Q: What chemical problem does this site pose for a binder?

A: The target, an actinomycete pyridoxamine 5'-phosphate oxidase N-terminal domain-containing protein, presents hydrophobic side chains among charged residues and exposed backbone. A binder must cover the oily patches while satisfying nearby polar groups. All structures and binding effects here are computed predictions, not measurements.

Q: The target sequence is: MPPETTGPRPGEKDIEDLAKARMTTADQAELFEAQTECVLSFNQDGLPTAVVMSYQVDEQGHFWCATVEGRRQVRGVDSDPRVALVVSSTGSGLTGRRMVAVRGTATVHRDREVVMDCVRRLAPRLAPEDPDAFVRLLDSPQRVVIEVVPTRVTASHDSTRLAGDGRGGRG

The starting 76-residue minibinder is: GDEEEKEFIKAAKEFAKSKFKEQEETGKIEIIDEDNIVDEAFENLLTPEELAIFKKIMMKYYPIYYAEYERRKRRR

Co-folded model of the target and the binder:
């Protein structure tokens, strides 16, 4: 090994070890179930924009996010369905720093039955003490939902799979 | 309309009760103020008009429940 000045810079070993932190489909599902919020990135007038949204994932792995008509994410998805979506473990109670990023195609649904089905699926996750109150709170014609069909998992990470929880396991 | 607003107000009152009950059962009661009562994810579920109403209702009811919790906690 050459003198220390030729060794890896701080953080270089973590970059080389990132493959070990990749998450299986089951690991990803655990994260999606534990977390209730995602970052949705979409195109707004030619520029990337992002918002934080509440979500749930269906049996096919599609993300469903409730919102209201006229919001920037609704207009953006209507104009350009290409999106990215990130779920992270922050605030979820899971150990470690975990995240999944997906690229996908989004569709705005306005059919009241589709919208309210999504609201009912969100309710026990966001208002476990009184899901019916949550449903009533959101039961109006202005609600819409964004469905994101993932086309590719572009990144996944679970820091607990790295030495020292990914914080540079040696000094 | 007026009927939708009345229904929203009713639902928001019930939601406030459920949020306090949830916090009491977990033993983690947080102070609610205008800056922390709504986050971006929740804001994106509501229209601007609904959000304004919701904030007023939450600010009205949460301090009442929090004061009751504090009195109960100090009791011997």
């Amino acid at each position: 090994m050459p003198p220390e000045t030729t060794g890896p810079r701080p953080g270089e070993k973590d970059i080389e070890d990132l493959a070990k932190a990749r998450m299986t489909t089951a690991d990803q599902a655990e994260l999606f179930e534990a977390q209730t919020e995602c970052v949705l990135s979409f195109n707004q007038d030619g520029l990337p924009t992002a918002v934080v949204m509440s979500y749930q994932v269906d049996e096919q792995g599609h993300f469903w996010c409730a919102t209201v008509e006229g919001r920037r994410q609704v207009r953006g998805v209507d104009s350009d369905p290409r999106v990215a979506l990130v779920v992270s473990s922050t605030g979820s109670g899971l150990t470690g720093r975990r995240m999944v990023a997906v690229r996908g195609t989004a569709t705005v649904h306005r059919d009241r039955e589709v919208v309210m089905d999504c609201v009912r699926r969100l309710a026990p996750r966001l208002a476990p003490e009184d899901p019916d109150a949550f449903v009533r709170l959101l039961d109006s014609p202005q609600r819409v939902v964004i469905e994101v069909v993932p086309t590719r998992v572009t990144a996944s990470h679970d820091s607990t799979r790295l030495a020292g929880d990914g914080r540079g396991g040696r000094g | 309309g007026d009927e939708e607003e009345k229904e929203f107000i009713k639902a928001a009152k019930e939601f406030a009760k459920s949020k306090f009950k949830e916090q009491e059962e977990t033993g983690k009661i947080e102070i609610i103020d205008e800056d922390n009562i709504v986050d971006e994810a929740f804001e994106n579920l509501l229209t601007p008009e609904e959000l304004a109403i919701f904030k007023k209702i939450m600010m009205k009811y949460y301090p009442i429940y929090y004061a009751e919790y504090e009195r109960r906690k100090r009791r011997r």

What does methionine in place of the binder's Phe42 do?

A: It comes out behind in the prediction. Phe42, in helix 2, only grazes the target's Leu137. The mutant has no reliable pose, so contacts cannot explain the result.

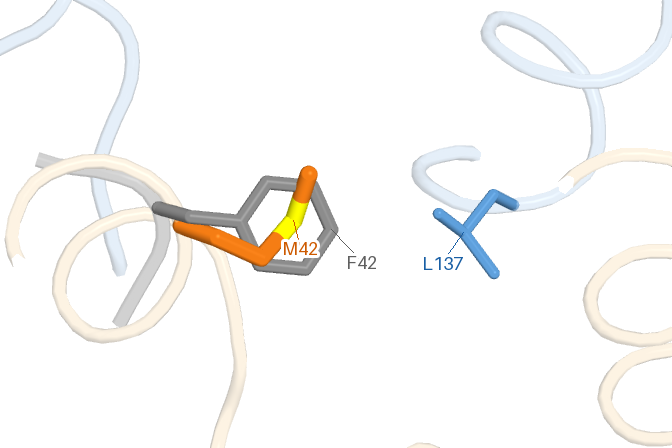
Methionine in place of Phe42 near Leu137, with the old side chain gray, the new orange and target residues blue. Each close-up shows one of several predicted models, with close polar atoms joined by dashes; only those that persist from model to model count as bonds in the text.

Q: And methionine in place of Leu45?

A: This candidate is predicted to bind much more tightly and becomes the current lead. Both helix 2 side chains touch the target's Ala66, Phe134 and Leu138, with a backbone hydrogen bond to Arg143. Elsewhere, binder Ala41 gains target Ser54, while binder Asn44 loses its bond to Gln73. Longer, flexible methionine may fit the same hollow better.

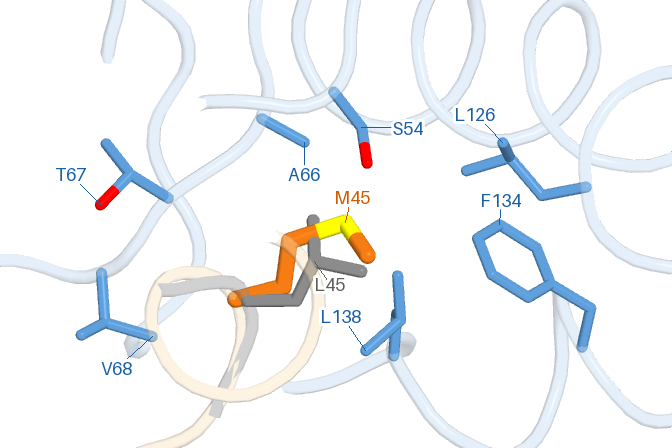
Methionine in place of Leu45, with target Ala66, Leu126, Phe134 and Leu138.

Q: What about tryptophan in place of Phe15?

A: It is far inferior by the score. In helix 1, Phe15 lies against the target's Ala133, Phe134 and Leu137. Tryptophan trades Leu137 for Ala127, and binder Lys19 loses a hydrogen bond to target Leu126. The larger ring probably shifts the helix.

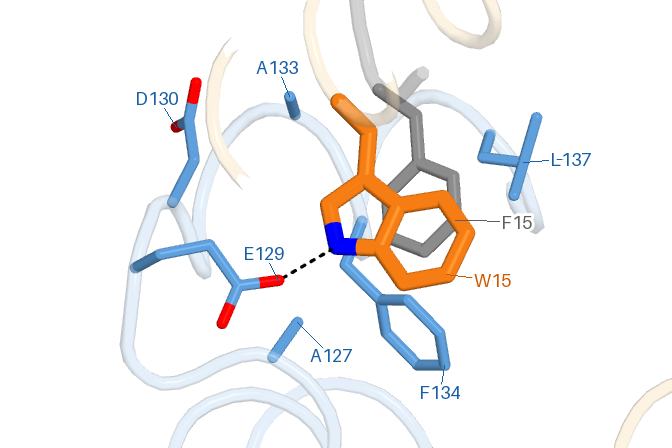
Tryptophan in place of Phe15, with target Ala127, Ala133, Phe134 and Leu137.

Q: Valine in place of Leu46?

A: The mutation is predicted to be very damaging. Either loop residue bonds through its backbone to the target's Arg71, but binder Phe15 loses target Phe134, and binder Lys19 loses its links to Leu126 and Glu129. Valine's branching near the backbone may distort the loop.

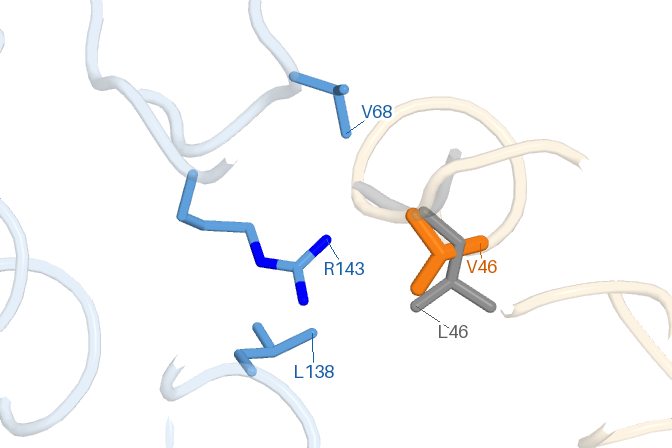
Valine in place of Leu46, with target Val68, Leu138 and Arg143.

Q: How does lysine in place of Pro63 fare?

A: It comes out ahead in the prediction and becomes the current lead, retaining Met45. Neither helix 3 residue steadily touches the target. Binder Ser18 gains a hydrogen bond to target Asp130, and binder Phe15 moves from Ala133 and Leu137 toward Ala127. Removing proline may regularize helix 3 and indirectly reposition helix 1.

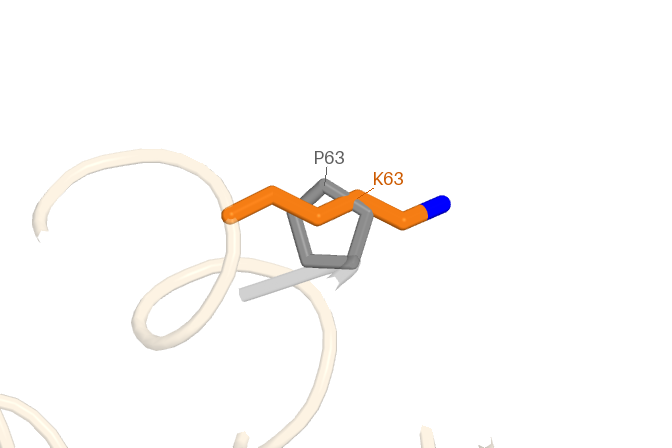
Lysine in place of Pro63, with no target residue close enough to draw.

Q: Lysine in place of the binder's Arg71?

A: It is predicted to be tolerated, with little change, and the current lead stays. This helix 3 position keeps its positive charge and has no lasting target contact either way.

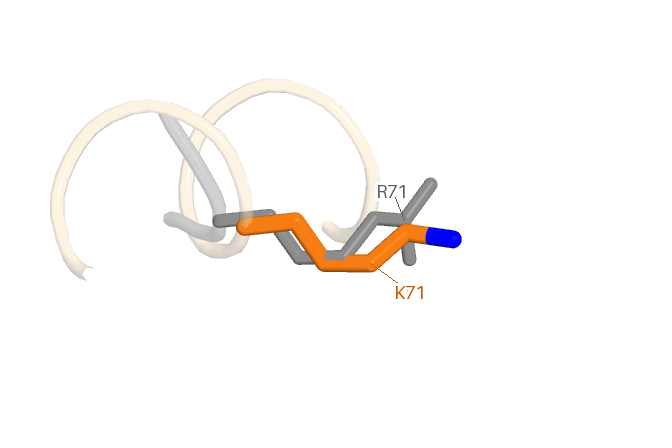
Lysine in place of binder Arg71, with no target residue nearby.

Q: What does methionine in place of Phe42 do in the current lead?

A: It is predicted to impair binding. Phe42 now rests on the target's Phe134 and Leu137, whereas methionine keeps only Phe134. Binder Ala11 and Glu14 also lose target Arg136 as helix 1 contacts rearrange. A broad ring probably covers this patch better.

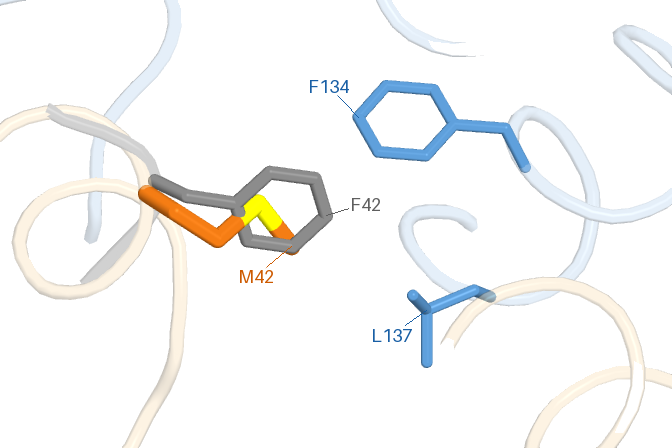
Methionine in place of Phe42, with target Phe134 and Leu137.

Q: And valine in place of Ala41?

A: The candidate is predicted to bind more weakly. Ala41, in helix 2, nestles against the target's Glu37, Val52 and Met53. Valine retains only Glu37, and binder Met45 loses target Ser54. The added bulk seems to hold the helix away from these strands.

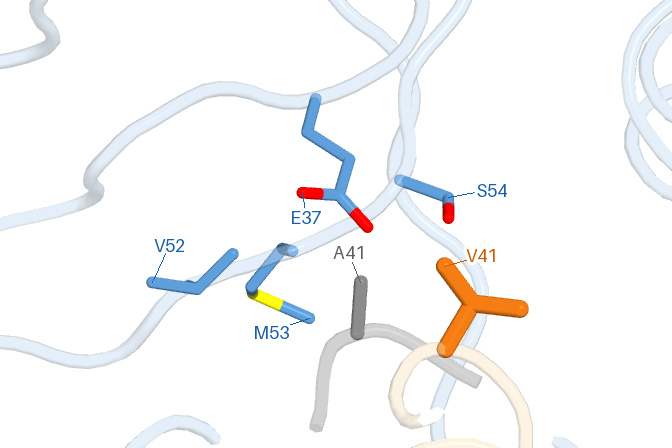
Valine in place of Ala41, with target Glu37, Val52, Met53 and Ser54.

Q: What about methionine in place of Phe15?

A: It comes out far behind in the prediction. Phenylalanine touches the target's Ala127 and Phe134, while methionine finds no stable partner, and binder Ala11 loses target Arg136 and Leu137. Together with the tryptophan result, this suggests a need for phenylalanine's particular size and shape.

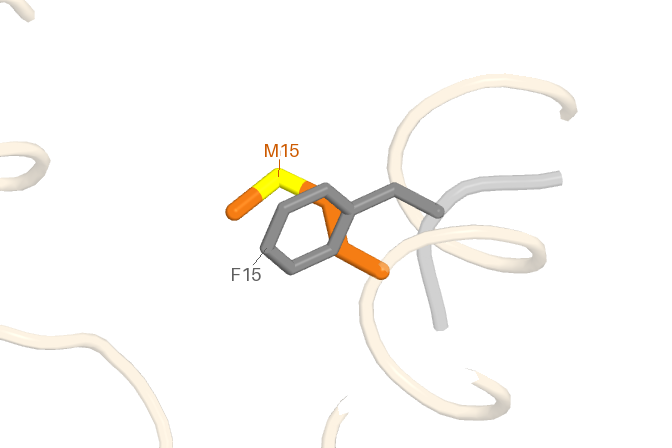
Methionine in place of Phe15, with the old binder overlaid on the new pose and no target residue close enough to draw.

Q: Tyrosine in place of Ser18?

A: This is predicted to impair binding severely. Ser18, in helix 1, sits against the target's Glu129 and Asp130 and hydrogen-bonds to the latter. Tyrosine merely touches Asp130, its hydroxyl presumably too far out to replace that bond.

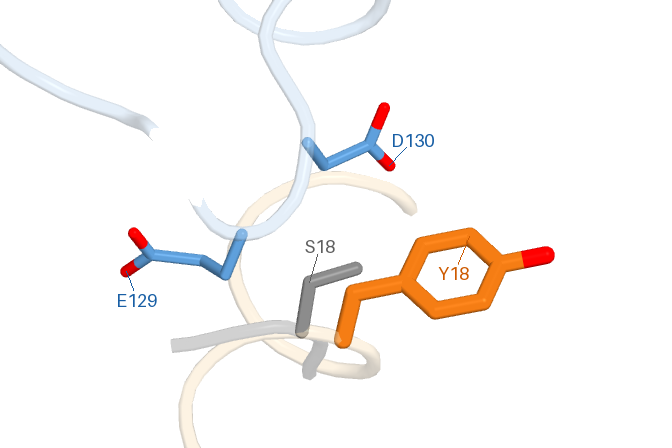
Tyrosine in place of Ser18, with target Glu129 and Asp130.

Q: How does phenylalanine in place of Glu24 fare?

A: It is about level by the score, so the current lead stands. Neither residue at this helix 1 position engages the target steadily, which probably explains why such different chemistry matters so little.

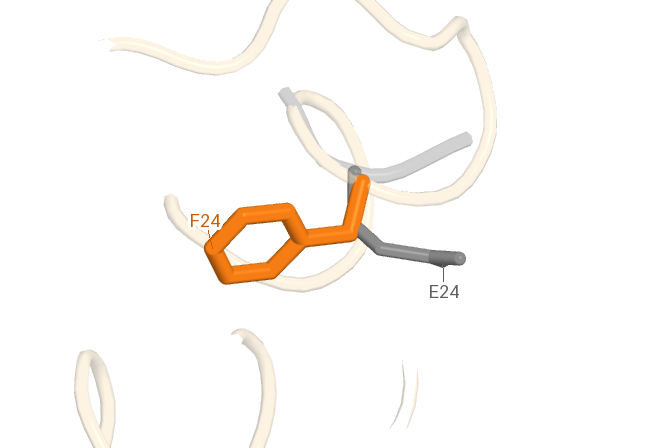
Phenylalanine in place of Glu24, with no target residue nearby.

Q: And tryptophan in place of Asn44?

A: The candidate is predicted to bind far more weakly. In helix 2, Asn44 hydrogen-bonds to the backbone of target Val52, and through its own backbone to Thr67. Tryptophan loses these bonds, instead touching the target's Glu37 and Val52 and making a backbone bond to Arg71. Binder Ala41 loses Glu37 and Val52, suggesting that the ring crowds it out.

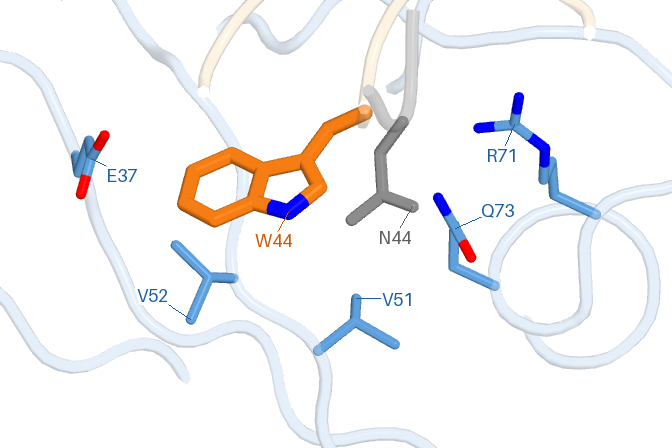
Tryptophan in place of Asn44, with target Glu37, Val52 and Arg71.

Q: What does leucine in place of Met45 do?

A: The reversal is inferior by the score. Leucine keeps the target's Ala66, Phe134, Leu138 and Arg143, but misses Ser54 and Leu126, which methionine touches in the current lead. This supports the idea that reach matters here.

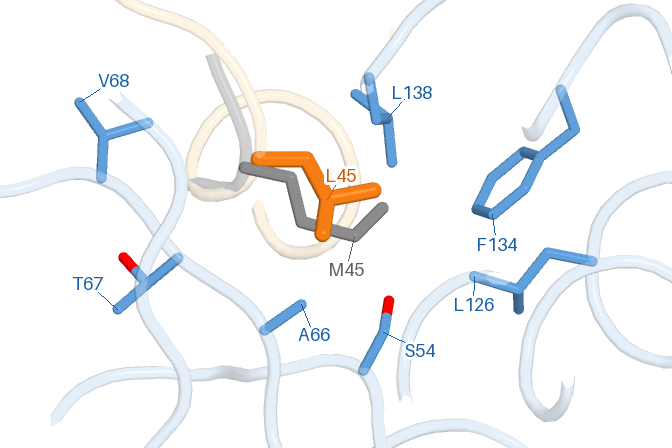
Leucine in place of Met45, with target Ser54, Ala66, Leu126, Phe134 and Leu138.

Q: Tryptophan in place of Phe54?

A: It is predicted to be highly damaging. Phe54, in helix 3, leans on the target's Leu137, which tryptophan only brushes. Binder Phe42 also loses target Phe134, so the larger ring may disrupt the surrounding hydrophobic cluster.

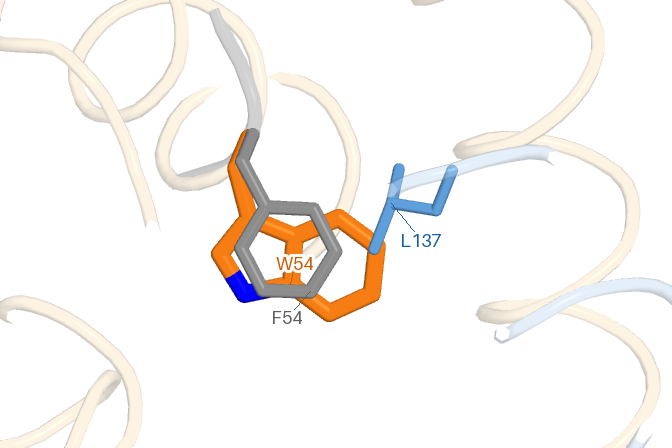
Tryptophan in place of Phe54, with target Leu137.

Q: What about aspartate in place of Glu40?

A: Predicted binding is essentially unchanged, and the current lead remains. Glu40, in helix 2, rests on the target's Val52, while the shorter aspartate scarcely reaches it. That contact apparently contributes little.

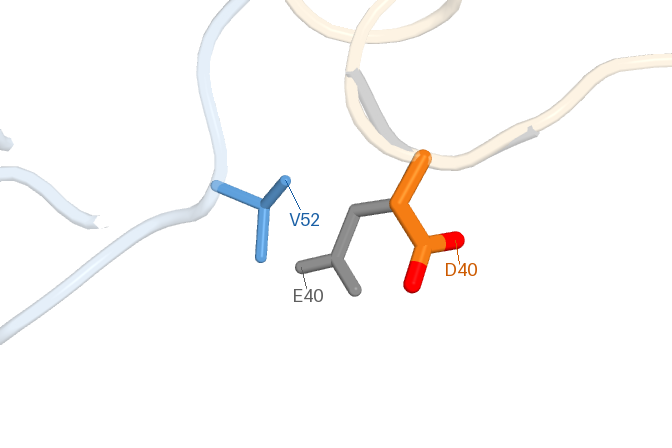
Aspartate in place of Glu40, with target Val52.

Q: And serine in place of Thr47?

A: It comes out about even in the prediction and is not kept. Thr47, in the loop, contacts the target's Val68 and Gln142. Serine just skims these and Arg143, so threonine's methyl group seems dispensable.

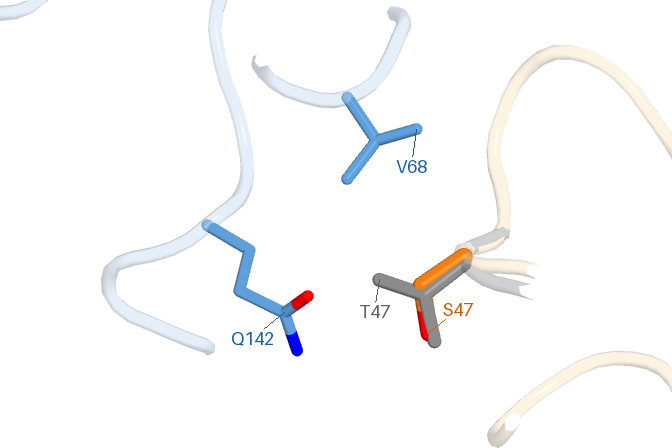
Serine in place of Thr47, with target Val68 and Gln142.

Q: Which design is best overall?

A: The one with methionine in place of Leu45 and lysine in place of Pro63. It is far superior to the start by the score, and its interface is confidently predicted.

Its sequence is: GDEEEKEFIKAAKEFAKSKFKEQEETGKIEIIDEDNIVDEAFENMLTPEELAIFKKIMMKYYKIYYAEYERRKRRR

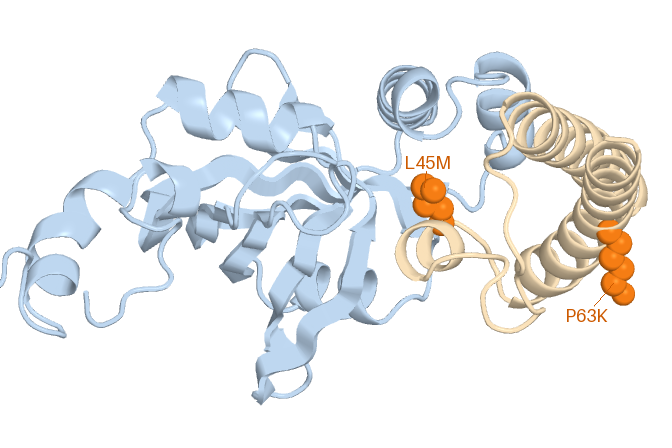
The final complex, with the target pale blue, the binder pale orange, and Met45 and Lys63 as orange spheres.

Q: What does this target want from a binder?

A: The predictions favor a long, flexible hydrophobic residue at binder position 45, reaching between the target's Ser54, Ala66, Leu126, Phe134 and Leu138. They favor phenylalanine at binder positions 15, 42 and 54, around target Phe134 and Leu137, and a small Ala41 against the strands. Compact hydrogen-bonding residues suit the polar spots: binder Ser18 for target Asp130, and binder Asn44 for the Val52 backbone.

Binder position 46 prefers leucine to valine, and 63 prefers lysine to proline, while 24, 40, 47 and 71 tolerate the mutations tried. The predictions argue against added bulk at 15, 18, 41, 44 and 54, and against exchanging the rings at 15 and 42 for methionine.